Side-chain swaps in a nanobody designed against Mini-ribonuclease 3

The target was Mini-ribonuclease 3 from a Clostridiales bacterium: MEGEKAQALHPLKLAYIGDAVYTLYCRNKVVGSGHKPKQLHRMVTQKVRAGAQAEAMQSLWRHLTNREEEIAKRGRNTHAGHSCPKGATTEEYALSTAFEALVGYLYLTKQHERLQTLLTIIEVENAKDSFAY

The starting binder was a nanobody (VHH): QVQLVESGGGLVQAGGSLRLSCAASGRTSSILAMGWFRQAPGKERDIVAAIIFEINDAYYADSVKGRFTISRDNAKNTVYLQMNSLKPEDTAVYYCNAYLATPNFPGIAESWGQGTQVTVSS

Structure prediction before any mutation:
């Protein structure tokens, strides 16, 4: 999809794609492990829930191009005055939509290497917490 | 296809230093990031340090900050882990890892080395 067409999509349509792309990415990260299906589900849920996506978005802001930042900000601003998912704050929900809109945008515009670079930043940032002990 | 070969492990007294090397070969232009992981017996493999090539930024686990430094050769096919002020709890097999660009995204591509033993005696 051309950048102008993707940029013109409603942020929730971008997030619709980004949700699927990020979930599949997270599943691909864990499916080859020796863990049982219940544990795989838990591992993925911990990464795809709104709070985790909000943390991921916060780690990305300083690395974004101007265009990427615009897309993320439009996603963040989409939910003014609307209900948010259970278990998430209004800010977490807004940031998770920013994250998913950014992922959807990069995917639809075929910027796969750029998207992989951003996801690698998140993987490293998330791994820092796994060393707590 | 990217191949990783670690070197530099060994036995060292607490407070000592080691330098690990990881040489990459093959389709090295596909490398997005390289890092070091470690695994002690009975434990999961945990990240130690990583460097992301595009932004040339390094990340460290809290347990190694200020003691370990990851660096990259100018040729960009080799990364190093300088390990200073080593402690017995740093004893583990250390693995080099590379995250690779893949046309099969959201599929995953990565390579692992065979590992090098680091043993820190008290």
């Amino acid at each position: 999809m051309e950048g102008e067409k993707a940029q013109a999509l409603h942020p929730l349509k971008l997030a619709y794609i980004g949700d699927a792309v990020y979930t599949l990415y997270c599943r691909n990260k864990v499916v080859g492990s020796g863990h049982k299906p219940k544990q795989l589900h838990r591992m993925v849920t911990q990464k795809v829930r709104a709070g985790a996506q909000a943390e991921a978005m916060q780690s990305l802001w300083r690395h974004l191009t101007n265009r990427e930042e615009e897309i993320a900000k439009r996603g963040r601003n989409t939910h003014a005055g609307h209900s948010c998912p259970k278990g998430a704050t209004t800010e977490e929900y807004a940031l998770s939509t920013a994250f998913e809109a950014l992922v959807g945008y990069l995917y639809l515009t075929k910027q796969h290497e750029r998207l992989q670079t951003l996801l690698t930043i998140i993987e490293v940032e998330n791994a820092k917490d796994s060393f707590a002990y | 296809q990217v191949q990783l070969v670690e070197s530099g492990g060994g036995l060292v007294q607490a407070g000592g230093s080691l330098r690990l090397s990881c040489a990459a070969s093959g389709r090295t232009s596909s490398i997005l990031a390289m890092g070091w992981f470690r695994q002690a017996p009975g434990k999961e493999r945990d990240i130690v340090a990583a460097i992301i090539f595009e932004i040339n930024d390094a990340y460290y686990a809290d347990s190694v900050k200020g003691r370990f430094t990851i660096s990259r050769d100018n040729a960009k096919n080799t990364v190093y882990l300088q390990m200073n002020s080593l402690k017995p709890e740093d004893t583990a097999v250390y693995y080099c890892n590379a995250y690779l660009a893949t046309p099969n995204f959201p599929g995953i591509a990565e390579s692992w080395g065979q590992g090098t033993q680091v043993t820190v005696s008290s």

The site was a helical surface of the target. From the binder's CDR3, F105, P106 and I108 gathered around target Y25, while Y99 lay against target T120 and the backbone of T102 hydrogen-bonded to target Q116, which L32 of CDR1 also touched. CDR2 covered target R62, H63 and the helical face from T117 to E125, and the framework reached target A127 and F131. Residues are numbered sequentially along each chain, not by an antibody scheme.

Every structure was predicted and every binding outcome inferred from those predictions; nothing was measured. Each mutant was compared with the parent sequence, meaning the best design up to that point.

(1) The A33S mutant was predicted to match the parent sequence in affinity. In CDR1, alanine and serine alike only grazed target T120, so the added hydroxyl apparently found little to do. Alanine was retained.

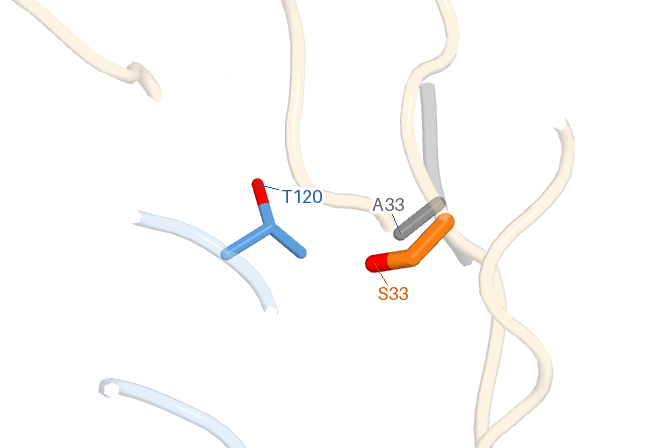
Binder swap A33S beside target T120, with the old side chain in gray, the new one in orange and the target in blue. The close-ups each come from a single predicted structure, whose polar contacts are dashed; some don't hold up in repeat predictions, and the text doesn't count them.

(2) The modeled effect of L32G+P106L was to weaken binding. Glycine in CDR1 gave up the packing against target Q116, while leucine in CDR3 exchanged target Y25 for L24 and a backbone hydrogen bond to N28. Binder Y99 also lost target T120. Both swaps may have loosened their loops, but their effects could not be separated, and neither was kept.

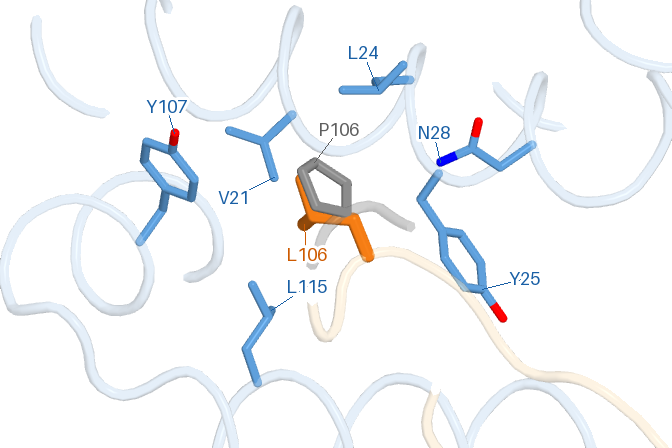
Binder swap P106L among target V21, L24, Y25 and N28.

(3) Against the target, the F105L mutant was predicted to perform on par with the parent sequence, which stayed in place. The CDR3 phenylalanine had touched target V21, Y25, Y107, H112, L115 and Q116, whereas leucine rested only on target L24. The ring therefore seemed less important than its broad contacts implied.

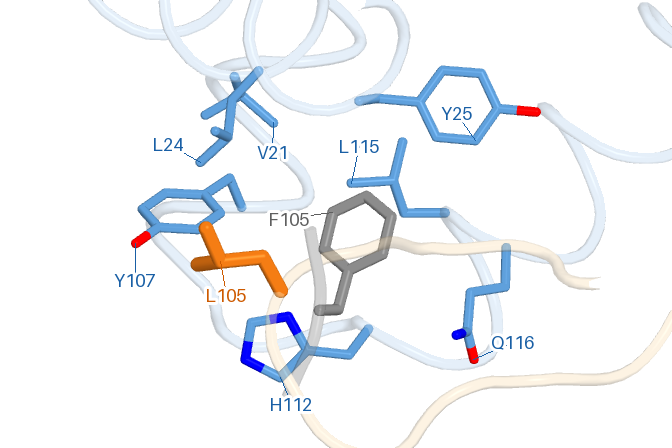
Binder swap F105L with target L24, Y25, Y107, H112 and their neighbors.

(4) The binder next received L32P, and the computed outcome was a large decline in binding. Leucine's packing on target Q116 gave way to a glancing contact with T117, and in CDR2, E54 lost target T117 and I55 lost target I121. Proline restricts the backbone and may have disturbed the adjacent loop as well as its own. The swap was discarded.

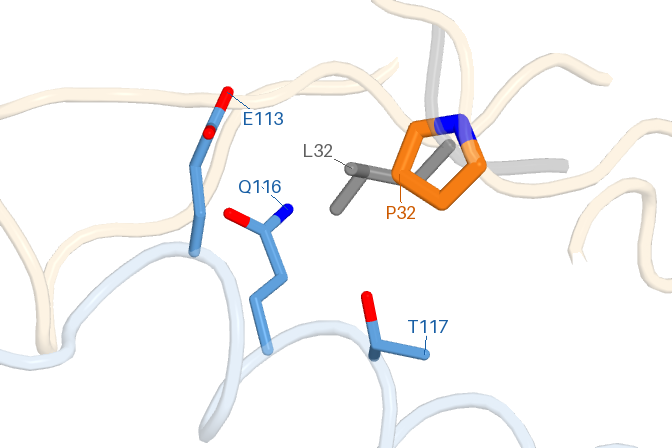
Binder swap L32P near target E113, Q116 and T117.

(5) In the computational screen, Y99R was predicted to leave binding about the same. Arginine preserved this CDR3 position's packing on target T120 and added a hydrogen bond to target Y25 and a salt bridge to E123. The cost of desolvating and ordering a flexible, charged side chain may have offset these bonds. Tyrosine stayed.

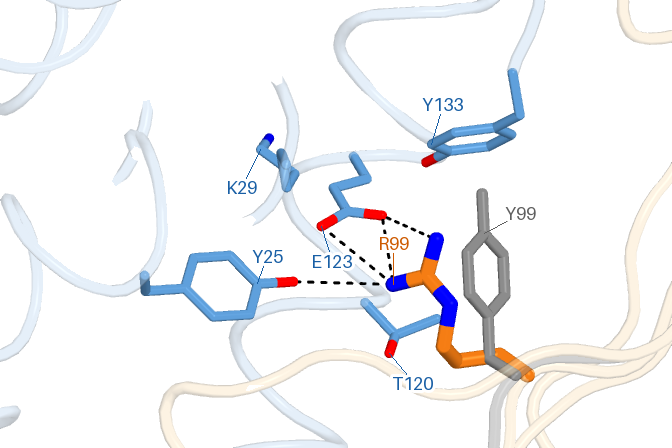
Binder swap Y99R with target Y25, T120 and E123.

(6) When F105T was modeled, the stability of the complex was essentially unaffected. Threonine merely brushed target N28 and Q116, while binder P106 took up contact with target V21, previously touched by the ring. This again suggested that position 105 did not need an aromatic residue. The parent sequence was kept.

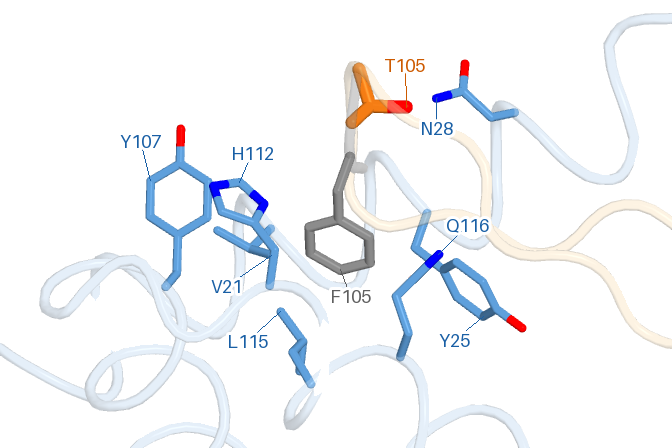
Binder swap F105T with target V21, N28, Q116 and surrounding residues.

(7) For I55N, predicted affinity was level with that of the parent sequence. Unlike the CDR2 isoleucine, which lay against target H63 and I121, asparagine held no lasting contact. The binder shifted, breaking the bonds from its E54 and D57 to target T117 and R62. In possible compensation, binder Y59 took over target H63 and I121, and the backbone of binder L100 bonded to target Q116. The swap was not adopted.

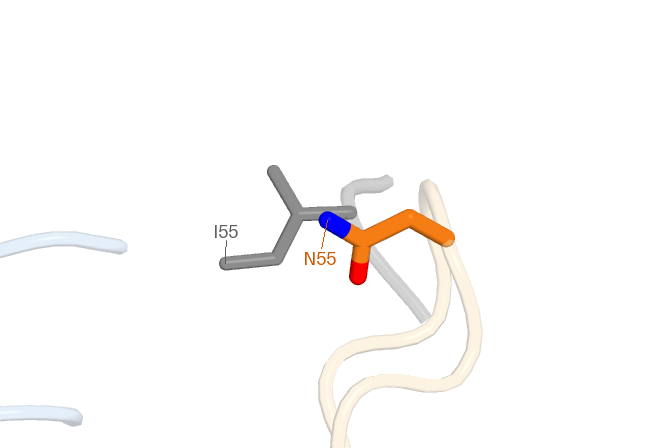
Binder swap I55N, with the old binder superimposed on the new pose.

(8) What D57Y did in the model was strengthen binding. The CDR2 aspartate had formed a salt bridge with target R62; tyrosine instead packed against target H63 and E125 and hydrogen-bonded to the latter. A broad ring apparently suited this polar patch better than a small charge, even though binder E54 lost target T117. This mutant became the parent sequence.

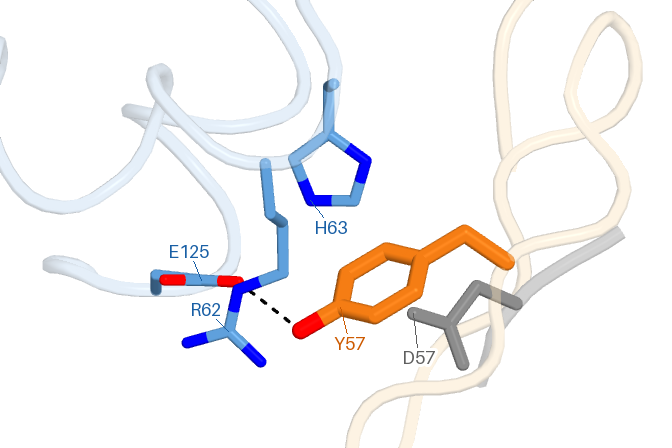
Binder swap D57Y beside target R62, H63 and E125.

(9) The Y59I mutant was predicted to outperform its parent sequence. Isoleucine kept the CDR2 contacts with target V124 and E125 and added K128, which binder I47 now also reached. Binder E54 regained target T117, although the hydrogen bond from binder Y57 to target E125 and a salt bridge from binder E110 to target K29 were lost. The compact, branched side chain may have fitted the helix more closely. Y59I was carried forward.

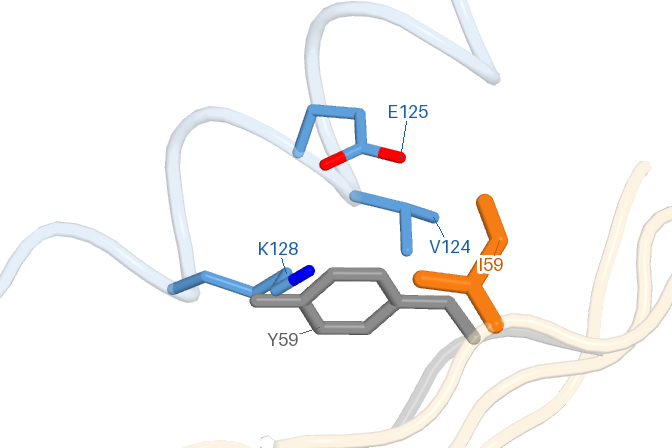
Binder swap Y59I against target V124, E125 and K128.

(10) With L32V+I55F, the computed outcome was a steep decline in binding. Valine kept the contact that leucine now made with target T120 but lost Q116, and phenylalanine only skimmed target H63 and R114 where isoleucine had packed on H63 and I121. Elsewhere, binder E54 traded its hydrogen bond to target T117 for a salt bridge to R114, and binder F37 and G107 lost their contacts with target A127 and Q116. Despite some new hydrogen bonds, either hydrophobic replacement may have been the wrong shape. Both were dropped.

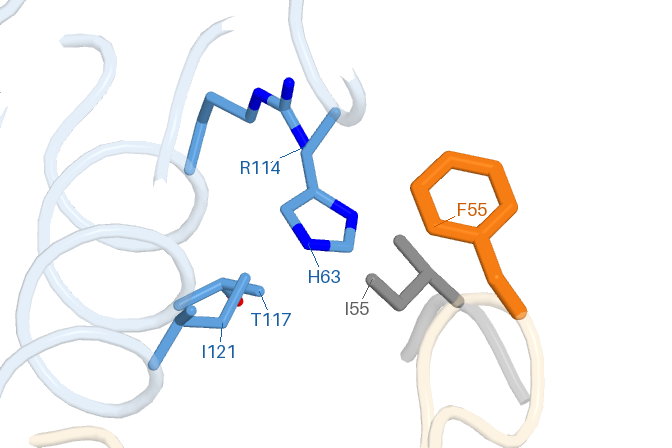
Binder swap I55F near target H63, R114, T117 and I121.

(11) The screen predicted that G107F would weaken binding. The CDR3 backbone kept its hydrogen bond to target Q116, the new ring lay against target L24, Y25 and N28, and binder I108 gained target Q116. These added contacts did not explain the result. The parent sequence remained unchanged.

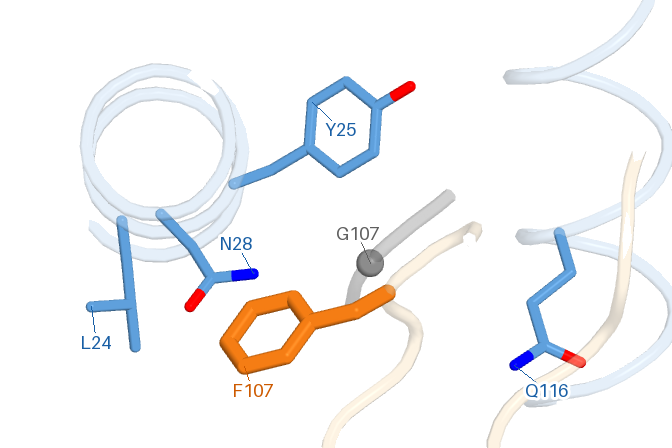
Binder swap G107F with target L24, Y25, N28 and Q116.

(12) When I52Y+F105V was modeled, the complex was strongly destabilized. In CDR2, tyrosine spread from target I121 onto T120 and V124, while in CDR3, valine kept only target H112. Binder T102 gained a backbone bond to target Q116, but binder E54 lost its hydrogen bond to target T117 and binder I59 lost target E125. Crowding of CDR2 by tyrosine was plausible, though not isolated by this pair, which was rejected.

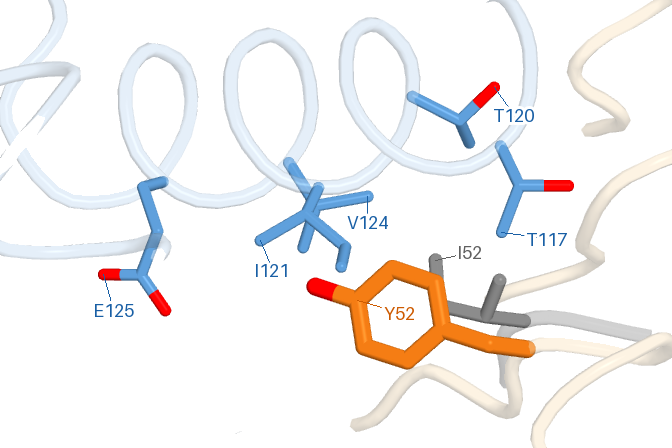
Binder swap I52Y facing target T117, T120, I121, V124 and E125.

(13) F105V+G107F gave a gain in predicted affinity. Valine retained target Y107 and H112 while releasing L115 and Q116, and binder F107 again covered target L24, Y25 and N28 with its backbone bond to Q116 intact. Binder E54, Y57 and T102 gained contacts with target R114, R62 and Q116, respectively, whereas binder I55 and I108 lost target I121 and L119. Since G107F alone had fared worse in the same background, the smaller residue at 105 may have let the loop accommodate the ring. Both swaps entered the parent sequence.

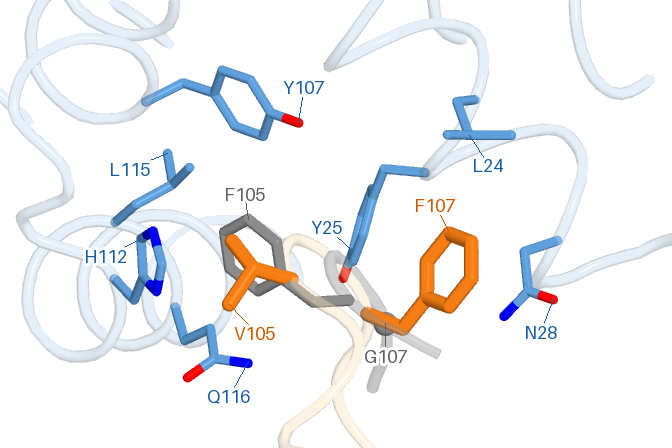
Binder swaps F105V+G107F among target L24, Y25, N28, Y107 and H112.

(14) In the model, Y57F left binding much as it was. Phenylalanine lost the hydrogen bond to target R62 but still packed against R62 and H63, suggesting that the ring mattered more than the hydroxyl. Tyrosine was retained.

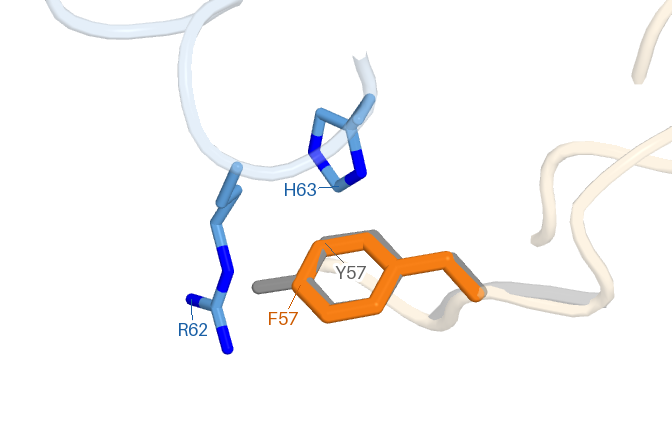
Binder swap Y57F beside target R62 and H63.

(15) Against the target, Y57T+I108P was predicted to perform far worse than the parent sequence. Threonine made no stable contact where tyrosine had engaged target R62 and H63. Proline kept target Y25 and Q116 and added L119, but CDR3 contacts rearranged, with new hydrogen bonds to target Q116 and binder V105 leaving target Y107 and H112. The missing ring, the constrained loop or both could have been responsible, and neither swap was kept.

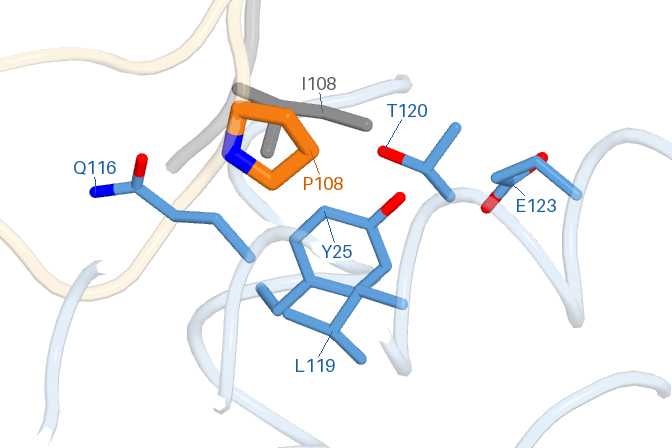
Binder swap I108P with target Y25, Q116 and L119.

(16) The swap A33P brought a large decline in computed binding. Alanine had scarcely touched target T120, and the mutant could not be placed reliably on the target, so its contacts were unknown. As serine had been tolerated earlier, a backbone distortion by proline seemed plausible. Alanine stayed.

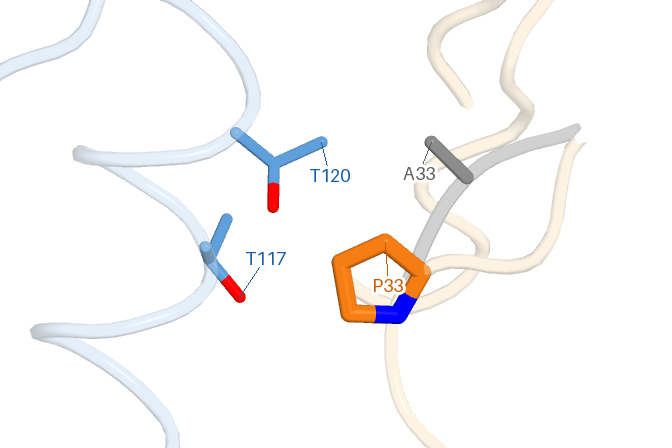
Binder swap A33P near target T117 and T120.

(17) In the screen, F107N+I108M was predicted to weaken binding. Asparagine hydrogen-bonded to target N28 and kept the backbone bond to Q116, but gave up L24 and Y25. Methionine extended onto target L119 and T120. Among other changes, binder Y99 moved from target V124 to E123, and binder E110 lost its salt bridge to target K29. Lost aromatic packing may have outweighed the gains, though neither swap was tested alone. The pair was set aside.

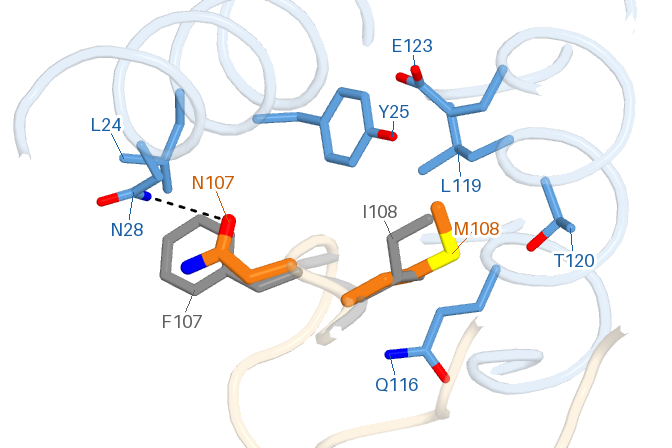
Binder swaps F107N+I108M with target L24, Y25, N28, Q116, L119 and T120.

(18) When I52R+I108D was modeled, the complex was greatly destabilized. The isoleucines had rested on target I121 and on target Y25 and Q116, respectively, and the mutant yielded no trustworthy pose. Placing charges at these packing positions probably carried a desolvation cost, but no contacts were available to support this. The parent sequence stood.

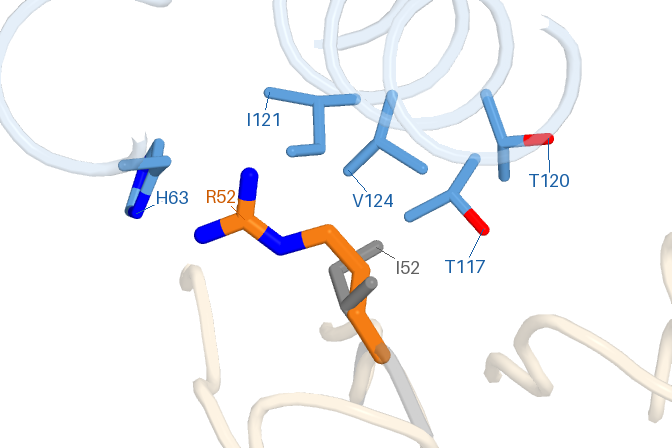
Binder swap I52R, overlaid on the earlier design's pose, near target H63, T120, I121 and V124.

The best design was mutant 13, carrying D57Y+Y59I+F105V+G107F: QVQLVESGGGLVQAGGSLRLSCAASGRTSSILAMGWFRQAPGKERDIVAAIIFEINYAIYADSVKGRFTISRDNAKNTVYLQMNSLKPEDTAVYYCNAYLATPNVPFIAESWGQGTQVTVSS

It was predicted to bind far better than the starting nanobody, and its interface was modeled with confidence.

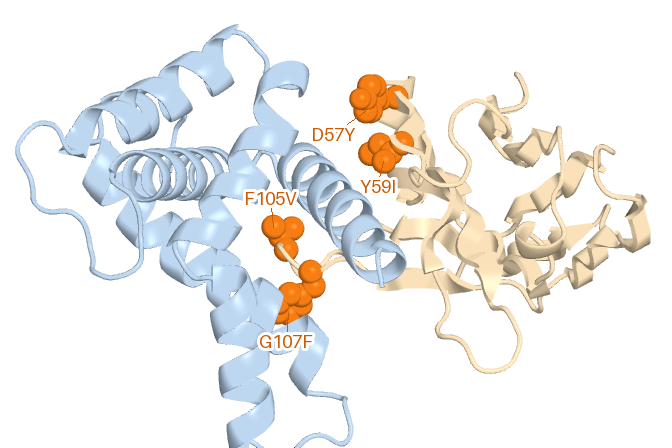
The final complex, with the target in pale blue, the binder in pale orange and side chains that differ from the start as orange spheres.

Overall, the predictions favored well-fitted packing in two regions. In CDR2, they preferred an aromatic ring at 57, either tyrosine or phenylalanine, against target R62 and H63, and a compact isoleucine at 59 against target V124, E125 and K128. Binder F37, I47, A50, I52 and I55 supplied the surrounding hydrophobic surface, with binder E54 bonded to target R114 and T117. In CDR3, they favored phenylalanine at 107 over target L24, Y25 and N28, but only together with the smaller valine at 105. Binder P106 and I108 flanked that ring on target Y25, and the loop's backbone hydrogen-bonded to target Q116.

The predictions disfavored proline at binder positions 32 and 33. On the less direct evidence of paired swaps, they also argued against shrinking L32, placing bulky rings at 52 or 55, introducing charges at 52 and 108, and replacing the rings at 57 or 107 with small polar residues. Extra contacts alone, as with Y99R or G107F, were no assurance of better predicted binding.